A tyrosine followed by a proline, on a loop rich in aspartates, was the landmark of this site on the tail terminator from Alistipes. The starting binder was a 63-residue miniprotein with three helices.

Target sequence: MNEVLIELIGRLRERMPELSLIDEDYGQLETDAGDQYPVTFPCVLLSGLTVQWEEMGAMPANIQRGTAEMTVRLGIDCYDDTHAGSGTTDRIADRARLLRRLTDCLHGYRPRGSLEPVKRVRSRPVTTAYGVKVYETTYRWRMTERLAETS

Starting binder: PLNWLDLTREQRRELYRRMLEGPTPETLAIYQAGARAADREGKAAMRREVTEIHREVRAEQAQ

Here is the predicted structure of the unmutated complex.
């Protein structure tokens, strides 16, 4: 599980150099949570990485199959958008472009051990707290993991 | 107690650089003290400044 997380962070760093911070989600964007960590923007926070492992069938004992699900949060600081264009439409377009690049980076990607590409399965309405807009998207894929062989 | 708002810009940059290598309870406490003392507008200014500092440090490291 940690290996997949590291791989996804590496892909985001390589494909999206405009992201200032890529990290695990410790609650950095919750109410007043930004008071505890020096979060920089735009940021991507990875949270909710879970795997539901399947009961073993005809597979070798050291191989497991599961369904992985991960929630990704994109944070954009919009409090004083001094770099915005001349109006609201330009600001919306800039955010939409960034969210689209994030989606394109993850949707269709095949991390190590995946049986299918990562697929976007849920998008929540954008939330705004203290001038920070947060987009939350959930991804799902099937994967295998090879364990140490016995004997 | 030392807090982020009492630091110079140069001190903030150096503290942030240290945090990038590995935040510690001590370095985080300095940032947190500043954040707790700031009002909503001050917190937004802190976020903007840290983002600027981050960009500066990354640009320096890319040389």

All structures and binding effects here were computed from models of the interface, and none was measured.

In the starting model, the binder's Tyr16, Met19, Leu28, Tyr31 and Val50 gathered around the target's Tyr37 and Pro38. Along the binder's third helix, Lys43, Arg47 and Arg48 formed salt bridges with the target's Asp35, Asp77 and Asp80, respectively. Each step mutated the best design so far, called the template.

## Step 1: Ala35Arg

Ala35, on the binder's second helix, rested against the target's Asp35. The predicted outcome of Ala35Arg for engagement of the target was an improvement. The arginine formed a salt bridge with the target's Asp32, although the binder's Lys43 lost its own bridge to Asp35. A long, positive side chain probably suited this acidic loop, and the variant became the template.

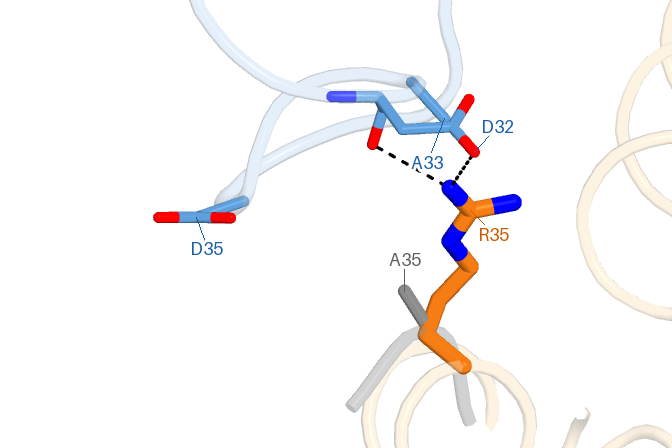
Ala35Arg near the target's Asp32, Ala33 and Asp35, with the old side chain in gray, the new one in orange and target residues in blue. The close-ups each come from a single predicted structure, whose polar contacts are dashed; the text goes by what most predictions agree on, which may be fewer bonds.

## Step 2: Tyr16Ile and Arg35Gln

Tyr16, on the binder's first helix, lay against the target's Pro38, while Arg35 paired with the target's Asp32. For the double variant, the computed affinity declined. The isoleucine only grazed the target's Tyr37, and the glutamine scarcely reached Asp32. Losing either the ring against the proline or the charge pair could have been responsible. The template was kept.

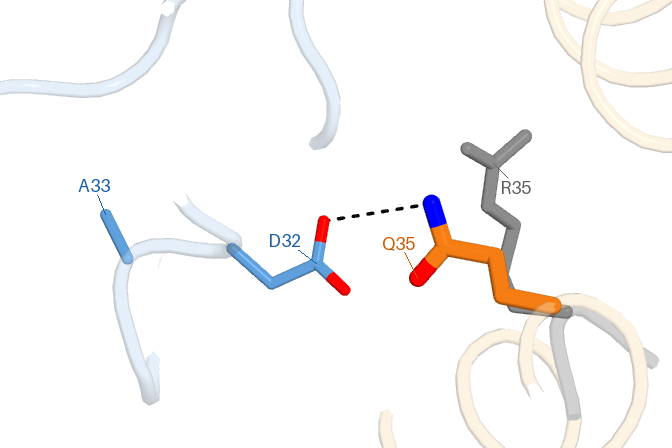
Arg35Gln with the target's Asp32 and Ala33.

## Step 3: Lys43Asn

In the template, the binder's Lys43 made only glancing contact with the target's Asp32. Lys43Asn seemed to diminish predicted affinity sharply, and it was dropped. The complex could no longer be modelled with confidence. So small a contact did not explain this, though the lysine may have supplied useful positive charge or supported its helix better than asparagine could.

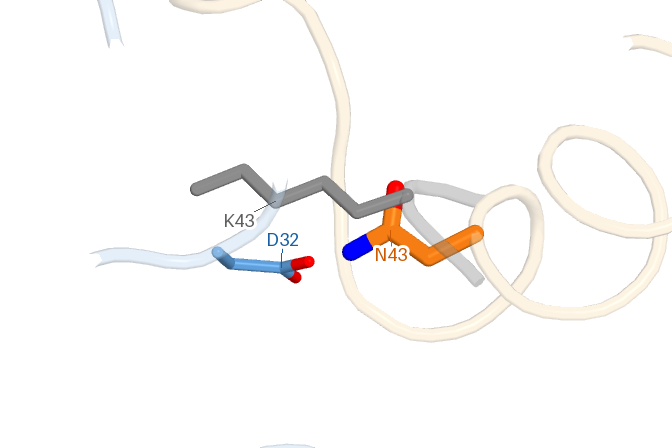
Lys43Asn, laid onto the earlier design's pose, beside the target's Asp32.

## Step 4: Gln32Arg and Arg35Ala

The binder's Gln32 hydrogen-bonded to the backbone of the target's Asp35, and Arg35 bridged to the target's Asp32. Binding-wise, the variant with Gln32Arg and Arg35Ala was predicted to be severely impaired, and the template stood. No reliable arrangement of the two chains emerged. The pair undid the gain of step 1 while replacing a hydrogen-bonding amide, so arginine apparently could not just be moved a turn along the helix.

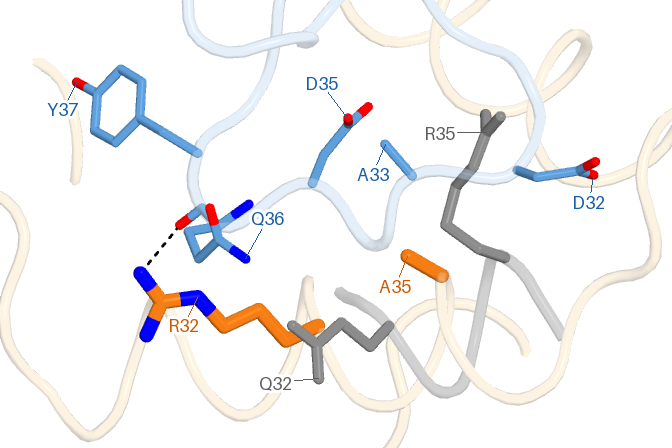
Gln32Arg and Arg35Ala with the target's Asp32, Ala33, Asp35, Gln36 and Tyr37.

## Step 5: Arg48Asn

The binder's Arg48 formed a salt bridge with the target's Asp80. In the model, the Arg48Asn variant engaged the target less strongly than the template did, and it was set aside. The asparagine merely brushed the target's Asp77 and Asp80, and was probably too short to make a useful hydrogen bond.

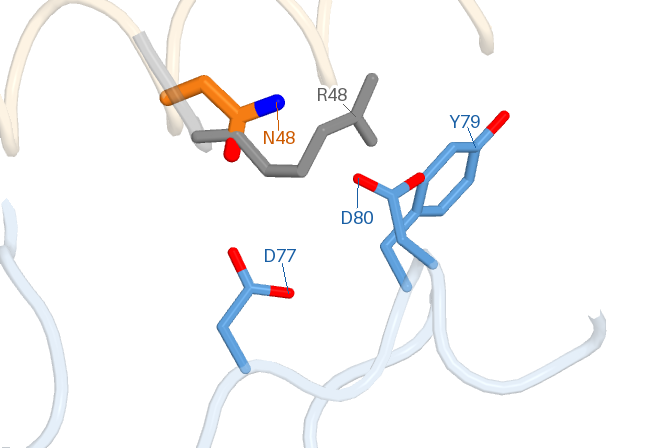
Arg48Asn with the target's Asp77, Tyr79 and Asp80.

## Step 6: Met19Ile and Lys43Tyr

The binder's Met19 leaned on the target's Tyr37 and Pro38 and made a backbone hydrogen bond to Tyr37, while Lys43 skimmed the target's Asp32. The computed outcome of Met19Ile with Lys43Tyr was a loss, so neither was adopted. The isoleucine kept only the packing against Tyr37, and the new tyrosine found no stable partner. Step 3 cast suspicion on the removal of the lysine, but the two effects could not be separated.

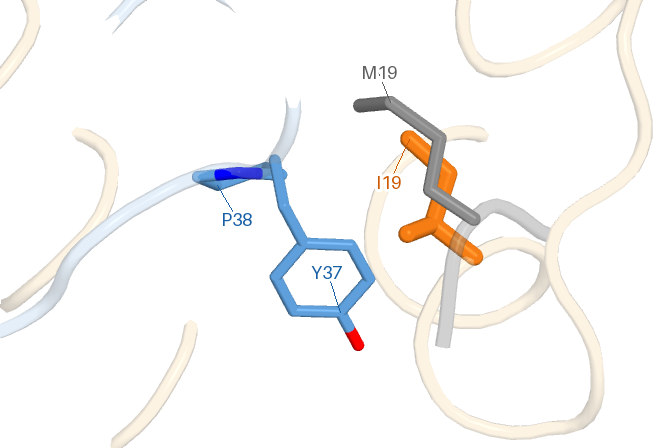
Met19Ile with the target's Tyr37 and Pro38.

## Step 7: Leu28Val and Arg47Asn

The binder's Leu28 sat against the target's Tyr37. Arg47 reached much more of the target, bridging to Asp32 and Asp77, lying against Phe41 and Val132, and hydrogen-bonding to the backbone of Tyr130. For the variant with Leu28Val and Arg47Asn, predicted affinity fell steeply, and the template stayed. The model gave no trustworthy placement. Asparagine could hardly have spanned the arginine's partners, though the shorter valine may also have cost something.

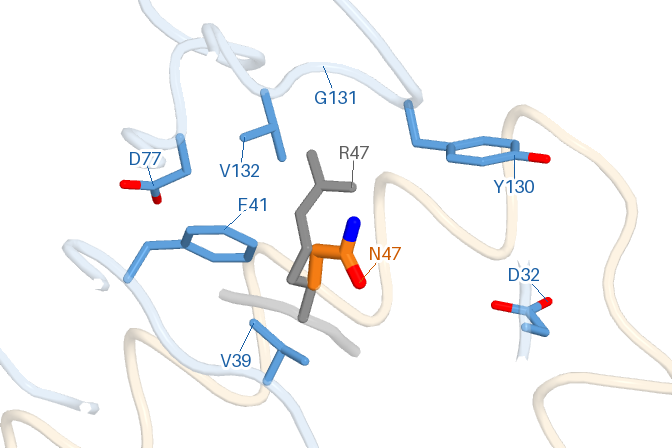
Arg47Asn with the target's Asp32, Val39, Phe41, Asp77, Tyr130, Gly131 and Val132.

## Step 8: Arg48Asp

This mutation reversed the charge of the binder's Arg48, the partner of the target's Asp80. Arg48Asp seemed to weaken modelled affinity greatly and was discarded. The binder's position on the target became uncertain. Aspartate is about the size of the asparagine in step 5, so the heavier loss probably reflected repulsion from the target's Asp77 and Asp80.

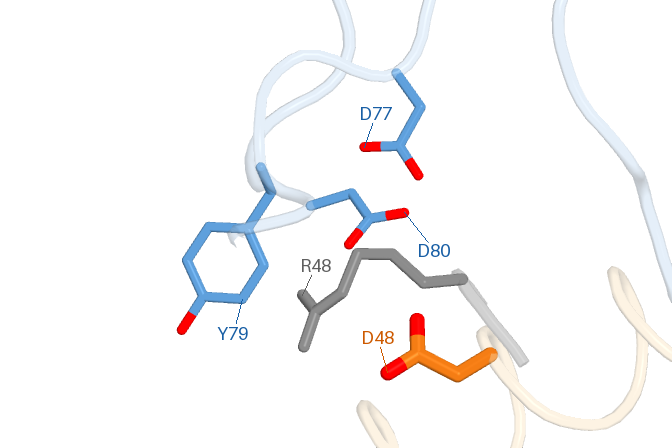
Arg48Asp with the target's Asp77, Tyr79 and Asp80.

## Step 9: Arg48Gln

Here a neutral amide replaced the binder's Arg48 and its salt bridge to the target's Asp80. In predicted binding, the Arg48Gln variant was essentially unchanged, and the template kept its arginine. Glutamine, one carbon longer than asparagine, reached Asp80 and hydrogen-bonded to it. A donor with enough reach apparently served as well as a positive charge.

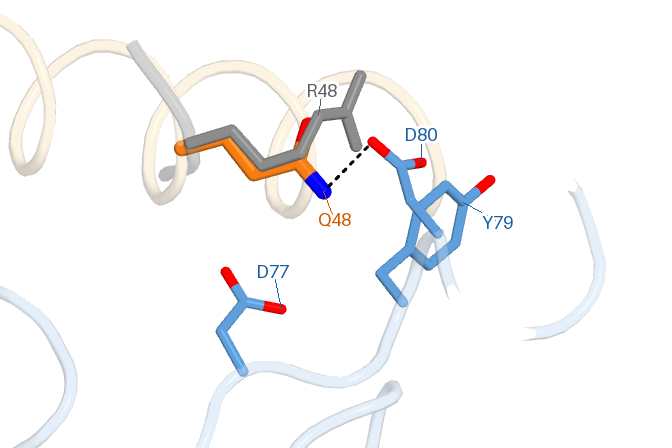
Arg48Gln with the target's Asp77, Tyr79 and Asp80.

## Step 10: Pro23Gly and Arg48Glu

Pro23, in the loop between the binder's first two helices, touched the target's Tyr37, and Arg48 paired with the target's Asp80. The double variant was computed to engage the target far less strongly than the template did, and was not kept. It yielded no convincing complex. Glutamate has the reach of glutamine but the charge of aspartate, so repulsion was again plausible. Glycine may also have loosened the loop and given up the proline's contact.

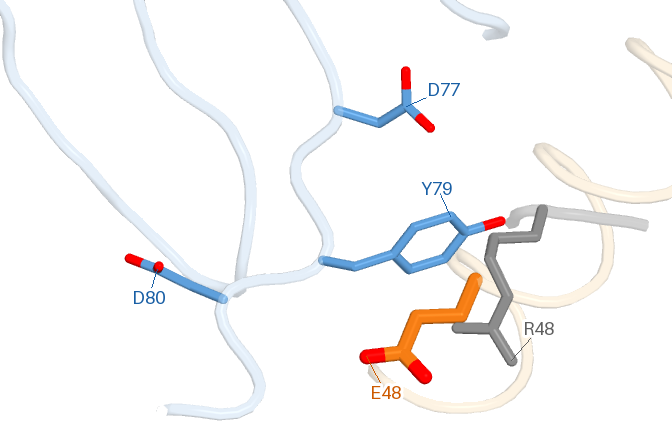
Arg48Glu with the target's Asp77, Tyr79 and Asp80.

## Step 11: Arg40Tyr

Arg40, early in the binder's third helix, only just met the target's Tyr79. The predicted outcome of Arg40Tyr was no appreciable change. The new ring settled against the target's Tyr79 and Tyr130, and the binder's Lys43 regained its bridge to the target's Asp35. These added contacts brought no clear benefit, perhaps because they only offset the lost charge, and the template remained.

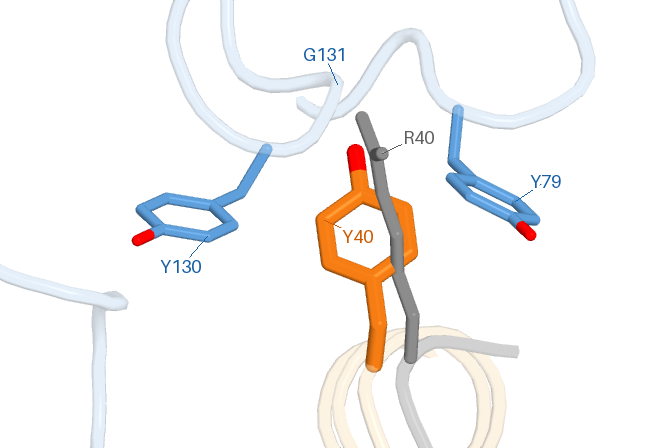
Arg40Tyr with the target's Tyr79, Tyr130 and Gly131.

## Step 12: Arg47Gln

The binder's Arg47, which linked the target's Asp32 and Asp77 with Phe41, Tyr130 and Val132, was now mutated alone. For the Arg47Gln variant, computed affinity dropped markedly, so the arginine stayed. The chains could not be placed together with confidence. Glutamine had sufficed at position 48, but this position seemed to need arginine's length, charge and multiple hydrogen-bond donors, in keeping with step 7.

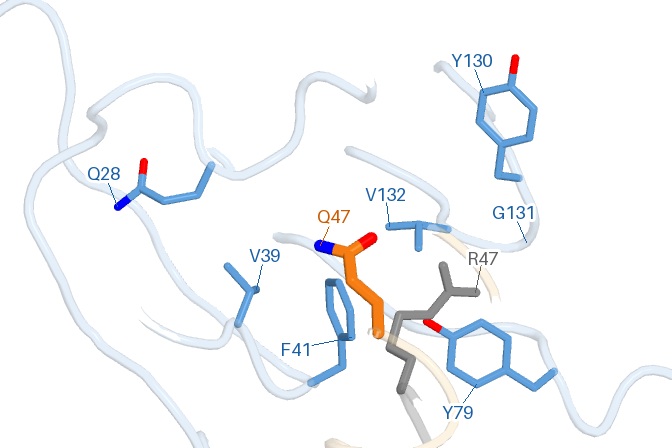
Arg47Gln with the target's Gln28, Val39, Phe41, Tyr79, Tyr130, Gly131 and Val132.

## Step 13: Gln32Asn

This mutation shortened the binder's Gln32, which hydrogen-bonded to the backbone of the target's Asp35. Gln32Asn seemed to enhance predicted affinity greatly, and the variant became the template. The asparagine nestled against the target's Asp35 and bonded to the backbone of Gln36. The binder's Tyr16 and Val50 also gained contact with the target's Thr40, and Arg35 with the target's Gln36. The shorter amide probably let the binder seat more snugly against the loop.

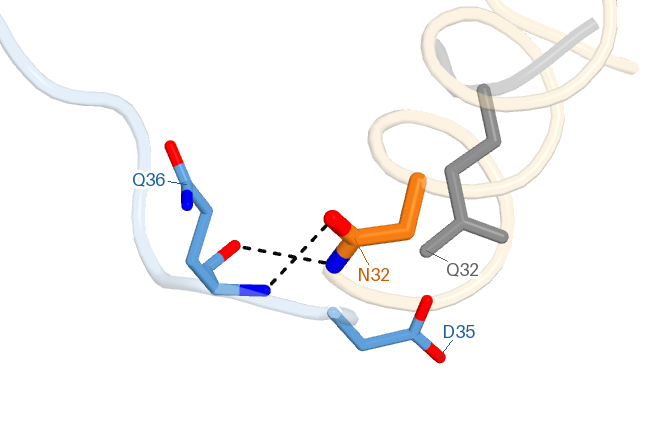
Gln32Asn with the target's Asp35 and Gln36.

## Step 14: Asn32Gln and Arg36Gln

The binder's Asn32 held the target's Asp35 and Gln36, and in this template the binder's Arg36 formed a salt bridge with Asp35. In modelled binding, the variant with Asn32Gln and Arg36Gln was badly impaired, and it was rejected. The restored glutamine at position 32 still bonded to the target's backbone, but the one at 36 made no lasting contact, and the binder's Tyr16 left the target's Thr40. Reversing step 13 could have explained much of the loss, leaving the value of Arg36 uncertain.

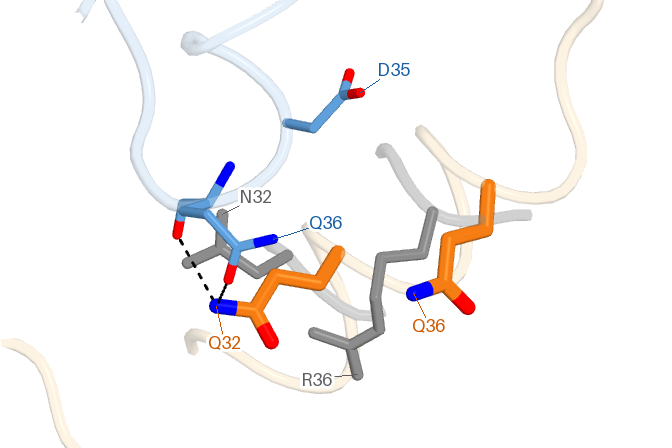
Asn32Gln and Arg36Gln with the target's Asp35 and Gln36.

## Step 15: Met19Ile and Ala44Leu

In this template, the binder's Met19 rested on the target's Pro38, and Ala44 on the target's Tyr79. The variant with Met19Ile and Ala44Leu was predicted to engage the target more strongly than the template did, and both mutations were carried forward. The isoleucine covered the target's Tyr37 and Pro38, while the leucine lay against Tyr130. Better hydrophobic packing was a likely reason, but neither mutation could be credited alone. Met19Ile had also been part of the loss in step 6, with a different partner and template.

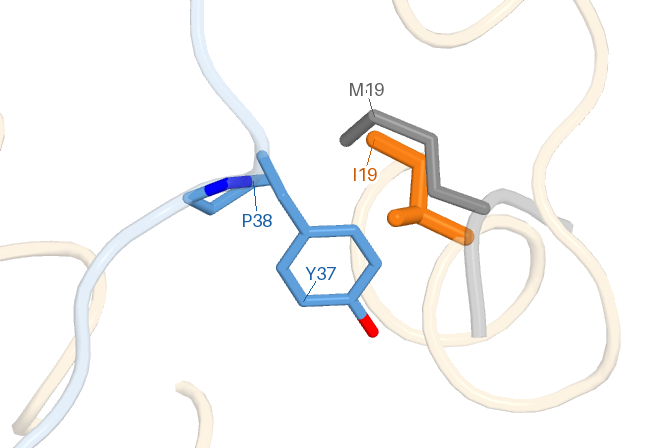
Met19Ile with the target's Tyr37 and Pro38.

## Step 16: Leu28Val and Arg35Gln

The binder's Leu28 pressed on the target's Tyr37. Arg35 by now hydrogen-bonded to the backbone of the target's Ala33 and Gly34 and lay along Gln36. The computed outcome of Leu28Val with Arg35Gln was a large loss, and the template was retained. Both replacements made only marginal contact with the loop, and the binder's Tyr16 and Val50 came away from the target's Pro38. Shortening two side chains at once probably loosened the hold on the whole loop.

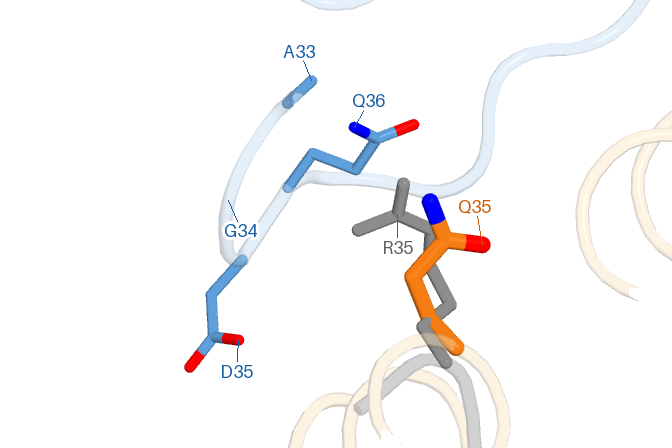
Arg35Gln with the target's Ala33, Gly34, Asp35 and Gln36.

## What the target wanted

The best design came from step 15 and carried Met19Ile, Gln32Asn, Ala35Arg and Ala44Leu. Its interface was modelled with confidence, and it was predicted to bind far better than the starting design.

Final binder: PLNWLDLTREQRRELYRRILEGPTPETLAIYNAGRRAADREGKLAMRREVTEIHREVRAEQAQ

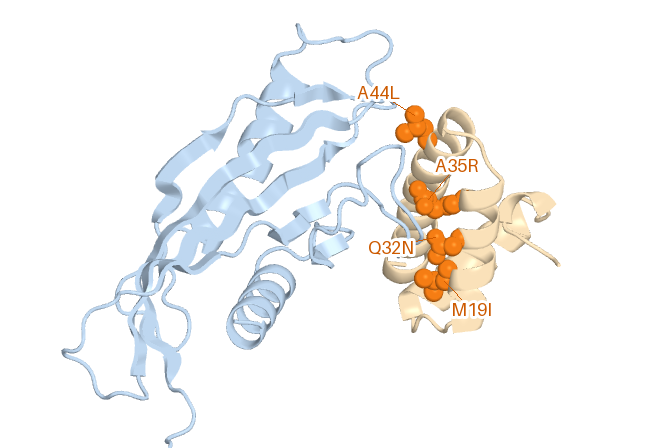
The whole final complex, with the target in pale blue, the binder in pale orange and side chains that differ from the start as orange spheres.

The predictions favored a hydrophobic cradle for the target's Tyr37 and Pro38, built from the binder's Tyr16, Ile19, Pro23, Leu28, Tyr31 and Val50, though none of these was tested singly. Against the target's loop from Asp32 to Gln36, they favored a short amide at binder position 32 and arginine at 35, the two gains traced to single mutations. The binder's Arg36 added a salt bridge to the target's Asp35.

On the binder's third helix, the predictions favored keeping Arg47, which ended up against the target's Val39 and Phe41 and bonded to the backbone of Leu29. They also favored Lys43, for reasons its contacts did not reveal. Binder position 48 suited a long hydrogen-bond donor, either arginine or glutamine. Position 40 accepted arginine or tyrosine, and leucine fitted at 44 beside the target's Tyr130. The changes to avoid were an acidic side chain at binder position 48, an amide in place of Lys43 or Arg47, and, on the evidence of paired mutations, shorter side chains at 16, 28 or 35.